Biochemist: What surface does this nanobody cover on its target, a DUF4160 domain-containing protein from Cytophagaceae?

Target: MPKLLIYRAVWIFTIFGTDIFENRKHVHIGRKGTEQLCKVWLEPDVEMAKSGELSLSEQREVLQITVLYREELIQQWEQFLSGQKVEIIKIN

Starting nanobody: EVQLVESGGRLVRTGGSLRLSCAASGLIFRYYVDSWFRQAPGKEREVVADILFPSGVTWHADFVKGRFTISRDNAKNTVYLQMNSLKPEDTAVYYCARLVPIGSITIYHWGQGTQVTVSS

Modelled complex:
């Protein structure tokens, strides 16, 4: 499963290979060693799909970064679907 | 450059209501997050609420949930904070902020703040 974006070396955004069968683009966000803490929709708008065990403060941080980089994450989804290599975006 | 100007802060009594406004101008970003923060004397600045652009999805801190509501008028590029059931502990300078992406860095632009004082 490709990593898409890493925020402050803490939050890791990924796509799971089996997710390509869903019609609605999304990302999974987690930390190093725990890559499926929550799920966030990218379309039609950014919104939390499953908050998992994230605190409200963590959910806020994840949603803020997801919305700011929504276009790039969607482009990475498209690259993944087409079999292209997906370059990781690192945000400080 | 993004410029943010808050208004509407004043003295109100406990139990009262107040609406703050934040007019935004300057550079236009495709995606950003607008927020209200507050800072009481001797305390750290704390986030009150967010609203995501363009979706309009909101987030509110637990200490204001059910009492404060963030909203936005896109046509006026203006963000609001409706504050109800005010308590003396809500006394603070309230700041509007906009979080924007600049390449690989995220940056807040801040307003100058507006004073809210809640009397007992």
């Amino acid at each position: 499963m490709p990593k898409l974006l890493i925020y402050r070396a803490v939050w890791i955004f990924t796509i799971f290979g089996t997710d390509i069968f869903e019609n609605r683009k999304h990302v999974h966000i987690g930390r190093k060693g725990t890559e499926q803490l929550c799920k966030v929709w990218l379309e039609p708008d950014v919104e939390m799909a499953k908050s998992g065990e994230l605190s409200l403060s963590e959910q806020r941080e994840v949603l803020q970064i997801t919305v700011l980089y929504r276009e790039e994450l969607i482009q990475q989804w498209e690259q993944f679907l087409s079999g292209q290599k997906v370059e990781i975006i690192k945000i400080n | 450059e993004v410029q943010l100007v808050e208004s509407g802060g004043r003295l109100v009594r406990t139990g009262g209501s107040l609406r703050l406004s934040c007019a935004a101008s300057g550079l236009i970003f495709r995606y950003y997050v607008d927020s209200w923060f507050r800072q009481a004397p001797g305390k750290e600045r704390e986030v009150v609420a967010d609203i995501l652009f363009p979706s309009g999805v909101t987030w509110h801190a637990d200490f204001v949930k059910g009492r404060f509501t963030i909203s936005r008028d896109n046509a006026k590029n203006t963000v609001y904070l409706q504050m109800n059931s005010l308590k003396p502990e809500d006394t603070a300078v309230y700041y509007c902020a906009r979080l924007v992406p600049i390449g690989s860095i995220t940056i807040y632009h801040w307003g100058q703040g507006t004073q809210v004082t809640v009397s007992s």

Structural biologist: Mainly a helical stretch, where the target's hydrophobic V67 and L68 lie among R60, Q64, Y69, R70 and E71. All structures and outcomes here are computed, not measured. Numbering is sequential along each chain, with no antibody scheme.

Biochemist: The first mutant combines V33P in CDR1 with P101K in CDR3. The valine touches the target's Q64, the proline its L68 and Y69. What happens?

Structural biologist: Predicted affinity rises, making this the parent, the design that later substitutions build on and are compared with. P33 still touches Q64. K101 keeps proline's contacts, hydrogen-bonds to L68's backbone and forms a salt bridge with target E72. That pairing may help, but neither substitution is isolated.

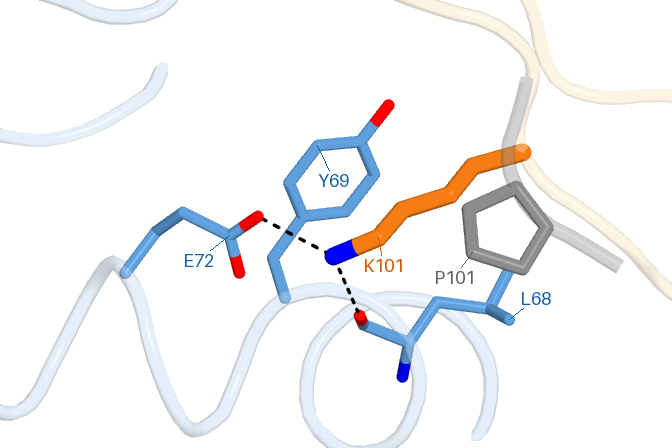
P101K beside L68, Y69 and E72, with the old side chain gray, the new orange and target residues blue. Only one of the repeated predictions is pictured each time, with dashes for its possible hydrogen bonds; some don't hold up in repeat predictions, and the text doesn't count them.

Biochemist: What about P33Y, replacing the proline against Q64?

Structural biologist: Predicted affinity falls sharply, and no reliable pose emerges. Tyrosine is probably too bulky this close to the helix.

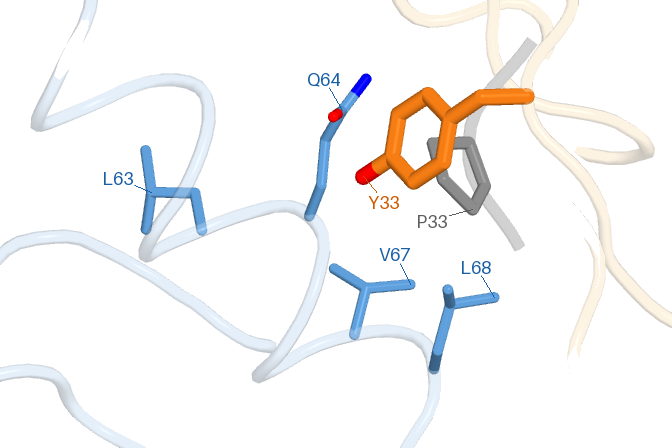
P33Y with target L63, Q64, V67 and L68.

Biochemist: And P33Q with T106Y, whose CDR3 threonine rests on target L68 and Y69?

Structural biologist: The modelled interaction gets much weaker, leaving the nanobody's placement uncertain. Either larger side chain could crowd the interface.

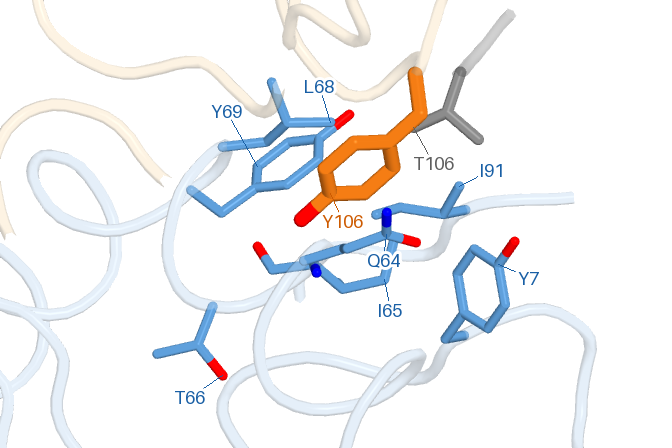
T106Y laid onto the parent's pose, near target Y7, L68, Y69 and I91.

Biochemist: In CDR2, S55 touches target D45, while CDR3's S104 grazes Y69 and the target's C-terminus. How do S55R and S104E fare?

Structural biologist: They are predicted to impair binding. Arginine beside D45 sounds complementary, but without a trustworthy pose, contacts cannot explain the result.

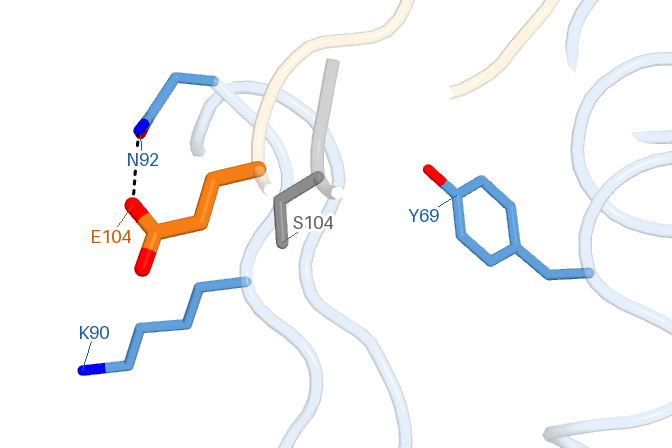
S104E with target Y69, K90 and N92.

Biochemist: Take S35T with I105P. The CDR1 serine brushes target R60 and Q64, and the CDR3 isoleucine has no consistent contact.

Structural biologist: Predicted affinity is far lower, with no dependable binding geometry. Proline might distort CDR3, or threonine's extra methyl might not fit.

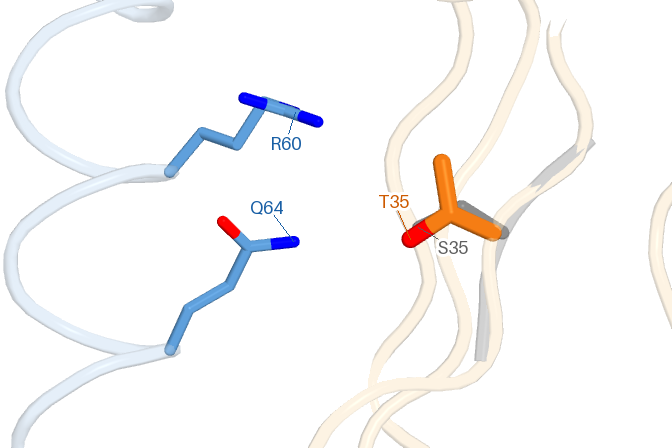
S35T laid onto the parent's pose, beside target R60 and Q64.

Biochemist: Suppose S55R, beside D45, accompanies K101P, replacing the lysine paired with E72?

Structural biologist: Predicted affinity falls steeply, and the complex cannot be modelled confidently. Losing the salt bridge is a plausible cause, though S55R may contribute.

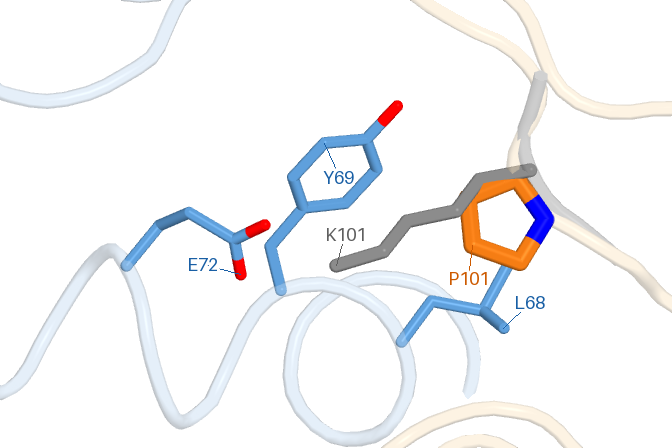
K101P laid onto the parent's pose, near target L68, Y69 and E72.

Biochemist: What does T106P do to the threonine's site on L68 and Y69?

Structural biologist: The modelled interaction gets stronger, so this becomes the parent. P106 packs instead on I91 in a target strand, and binder S104 gains a backbone hydrogen bond to Y69, although K101 loses its bond to L68. Proline may hold CDR3 in a favorable shape.

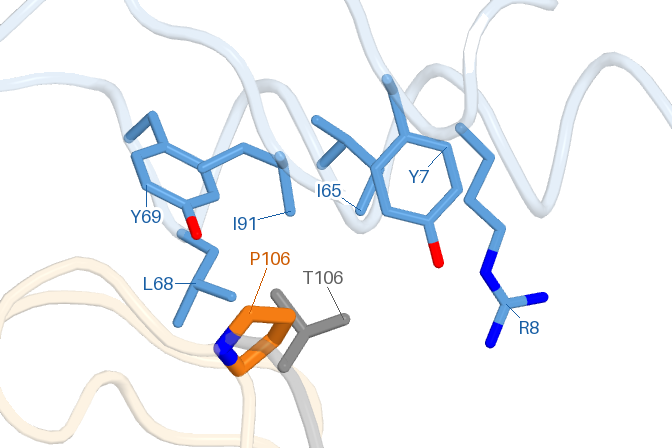
T106P with target L68, Y69 and I91.

Biochemist: Binder P33 now touches both Q64 and V67. How about P33I?

Structural biologist: Predicted affinity is lower. Isoleucine keeps those contacts and adds L68, so proline's compact, rigid ring may matter more than extra packing.

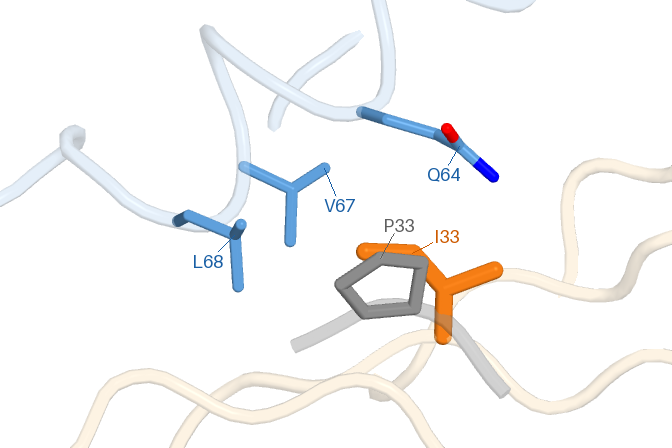
P33I with target Q64, V67 and L68.

Biochemist: In CDR3, L99 lies against L68, and Y108 skims R60 and Q64. What of L99Y with Y108Q?

Structural biologist: The modelled interaction gets weaker. Y99 retains L68 and hydrogen-bonds to target Y7, but Q108 makes no lasting contact, and binder D50 loses its hydrogen bond to Q64. Those losses may outweigh the gain.

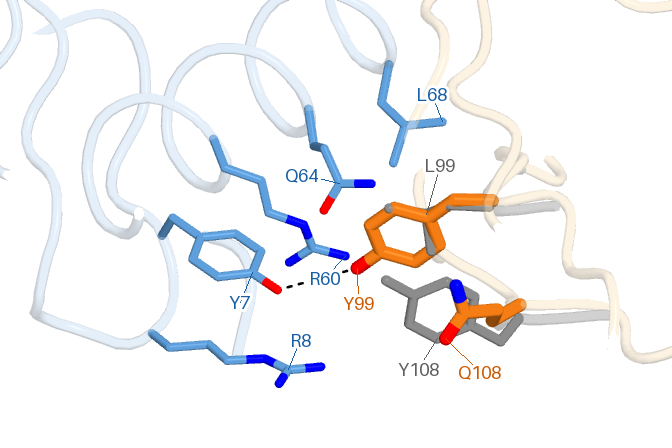
L99Y and Y108Q with target Y7, R60, Q64 and L68.

Biochemist: Consider P33M, against Q64 and V67, with S104F, where the backbone bonds to Y69.

Structural biologist: This mutant is predicted to impair binding severely, and has no convincing pose. Methionine may crowd the helix, but phenylalanine's effect cannot be separated.

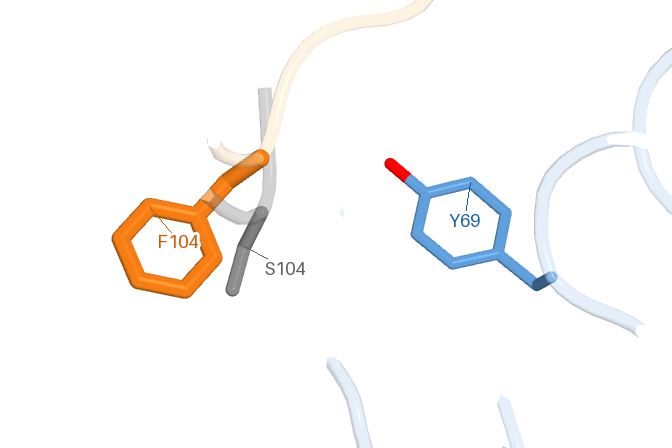
S104F beside target Y69.

Biochemist: CDR1's Y31 sits against target V67, R70 and E71, hydrogen-bonding to R70. What follows from Y31V?

Structural biologist: A large fall in predicted affinity, with the docking left uncertain. Valine lacks the ring and hydroxyl that probably anchor this loop.

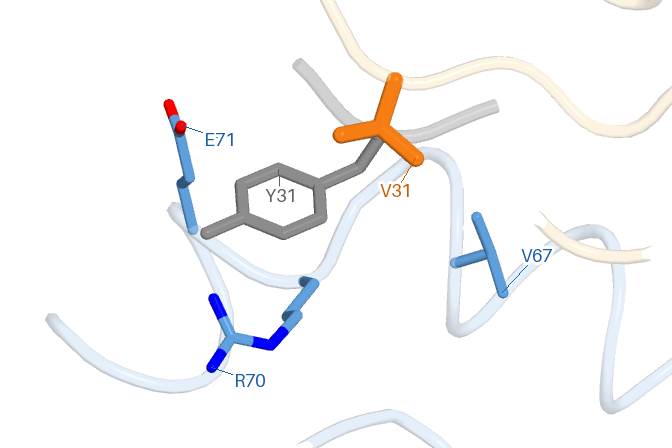
Y31V with target V67, R70 and E71.

Biochemist: And V57Y with S104L? The CDR2 valine grazes target V46 and E47, and the serine has that backbone bond to Y69.

Structural biologist: Together they are predicted to improve binding, and both join the parent. Y57 packs against target L63. L104 keeps the backbone bond and nestles against Y69, E72 and I89, while K101 regains its bond to L68. Either substitution could help by burying more nonpolar surface.

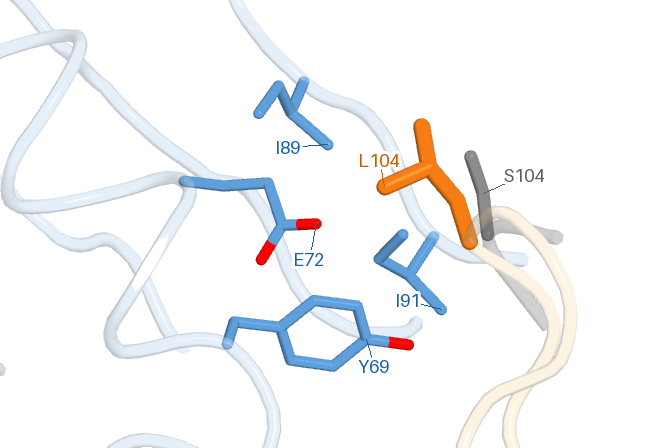
S104L with target Y69, E72, I89 and I91.

Biochemist: CDR3's V100 only brushes L68. Does V100T matter?

Structural biologist: Predicted affinity is essentially unchanged, so the parent stays. The similarly shaped threonine also just brushes L68, suggesting little depends on that contact.

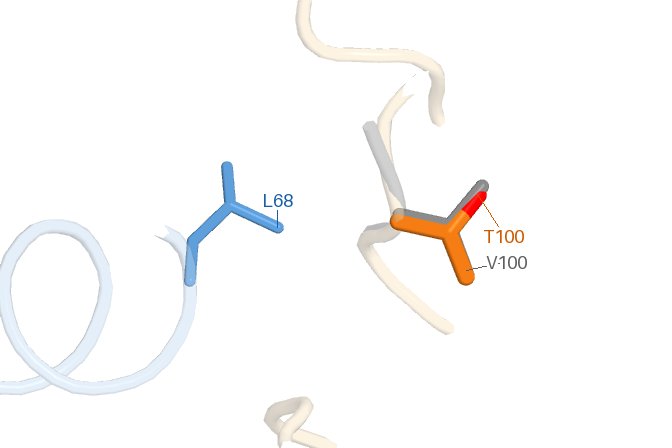
V100T beside target L68.

Biochemist: What about Y31V in this parent, where tyrosine still meets V67, R70 and E71?

Structural biologist: Again the modelled interaction gets far weaker. Valine scarcely reaches V67, and binder R30 loses its salt bridge with E71. New contacts from binder Y32 and Y108 apparently cannot replace the ring's packing and hydrogen bond.

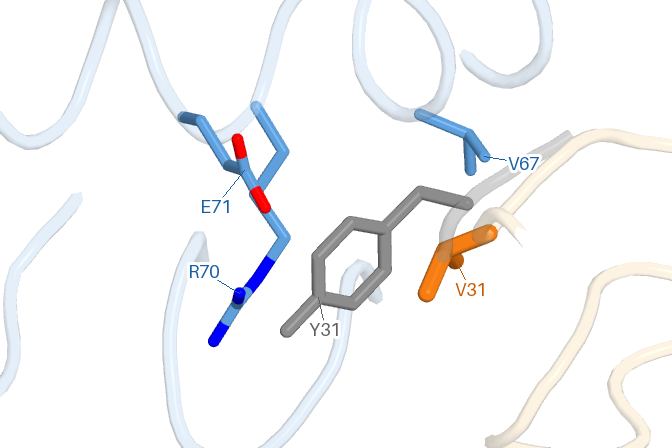
Y31V near target V67, R70 and E71.

Biochemist: Now Y32V with L52W. The CDR1 tyrosine lightly touches V67, and the CDR2 leucine skims L63 and V67.

Structural biologist: Predicted affinity is much lower. V32 stays marginal and W52 packs against L63, Q64 and V67, but binder R30 and Y31 lose contacts with E71, and P33 with V67. Tryptophan may displace CDR1, or Y32 may have supported it.

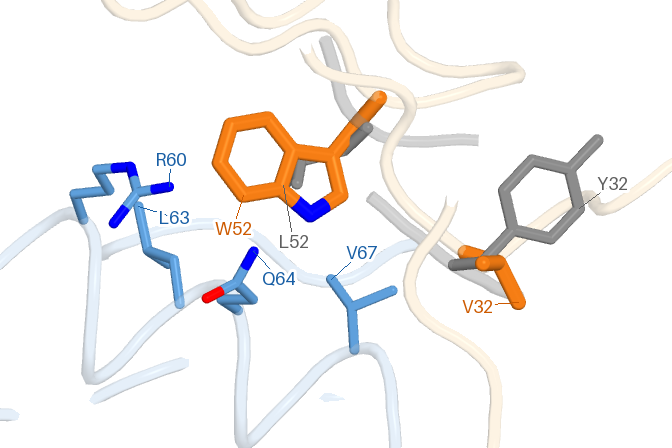
L52W and Y32V with target R60, L63, Q64 and V67.

Biochemist: How about P33S, at the Q64 and V67 contact, plus P54N, whose CDR2 proline grazes D45?

Structural biologist: Predicted affinity falls. S33 trades packing for a hydrogen bond to Q64, and N54 only skirts target P44 and D45. Removing the prolines may loosen both loops.

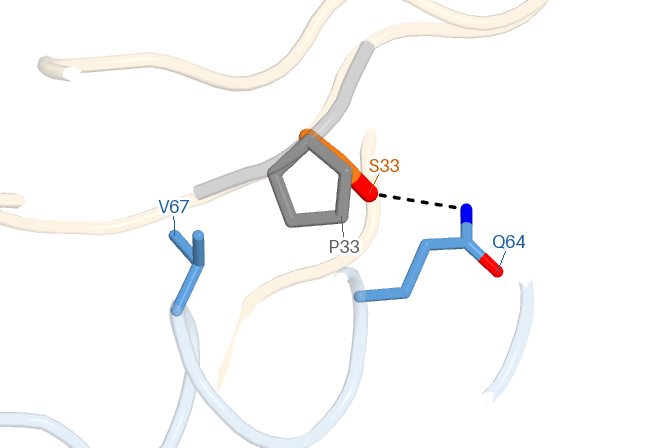
P33S with target Q64 and V67.

Biochemist: And P33I in this parent, against the same Q64 and V67?

Structural biologist: It is predicted to impair binding here too. Isoleucine again adds L68, while K101 loses its hydrogen bond there, perhaps reflecting a shifted fit.

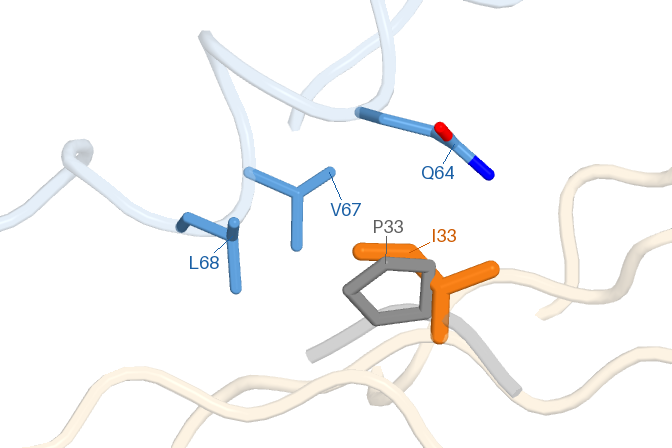
P33I near target Q64, V67 and L68.

Biochemist: What if P33V at that site comes with I107T, at a CDR3 position with no stable target contact?

Structural biologist: The modelled interaction gets weaker. V33 keeps Q64 but not V67, T107 stays uninvolved, and binder L104 loses its packing on E72 and I89. That fits a preference for proline, though I107T could share responsibility.

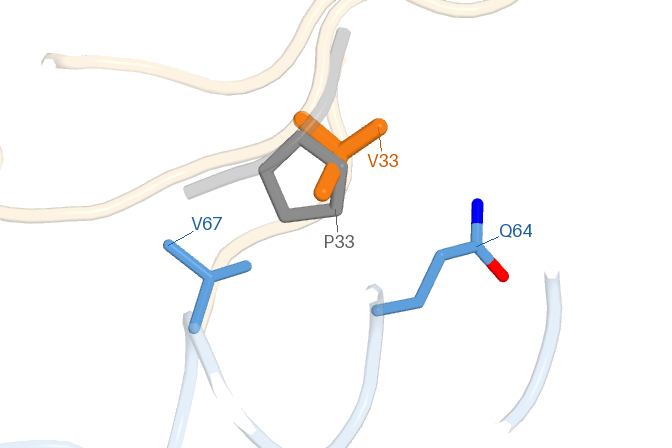
P33V with target Q64 and V67.

Biochemist: CDR1's R30 forms a salt bridge with E71, and CDR2's W59 leans on R60. What about R30E with W59L?

Structural biologist: Predicted affinity holds about level, and the parent is kept. E30 puts like charge near E71, but L59 touches both R60 and L63, and binder L52, S55 and Y108 gain contacts. Gains may offset repulsion, or that salt bridge may matter little.

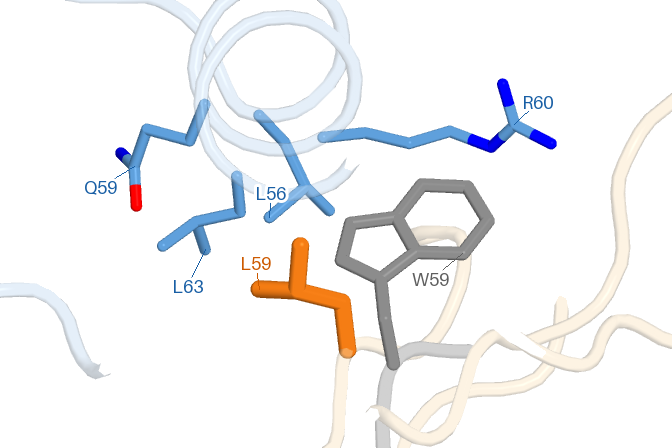
W59L with target L56, Q59, R60 and L63.

Biochemist: Which design comes out best overall?

Structural biologist: The one carrying V33P, V57Y, P101K, S104L and T106P. Its predicted affinity is far higher than the starting design's, and its interface is modelled confidently.

Its sequence: EVQLVESGGRLVRTGGSLRLSCAASGLIFRYYPDSWFRQAPGKEREVVADILFPSGYTWHADFVKGRFTISRDNAKNTVYLQMNSLKPEDTAVYYCARLVKIGLIPIYHWGQGTQVTVSS

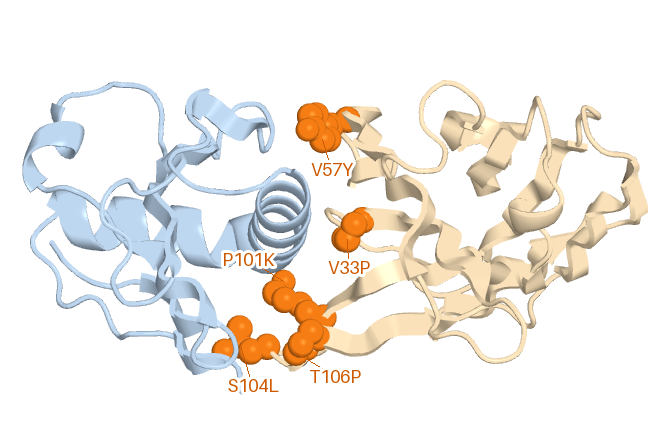
The final complex, with the target pale blue, the binder pale orange and side chains differing from the start as orange spheres.

Biochemist: So what does this target want from a binder?

Structural biologist: The predictions favor a close fit along its helix, with tyrosine at binder position 31 against V67, R70 and E71, and compact proline at 33 against Q64 and V67. The binder's V47, D50 and W59 surround target R60, the aspartate supplying opposite charge, while Y57 covers L63 and L99 covers L68.

In CDR3, they favor proline at 106 against I91, lysine at 101 facing E72, and leucine at 104 against Y69 and I89, although the evidence for positions 57, 101 and 104 comes from paired substitutions. Position 100 tolerates threonine, and 30 and 59 tolerate a joint change. The predictions argue against shrinking Y31 to valine, putting bulk at 33, or adding contacts at the expense of CDR1's fit on the helix.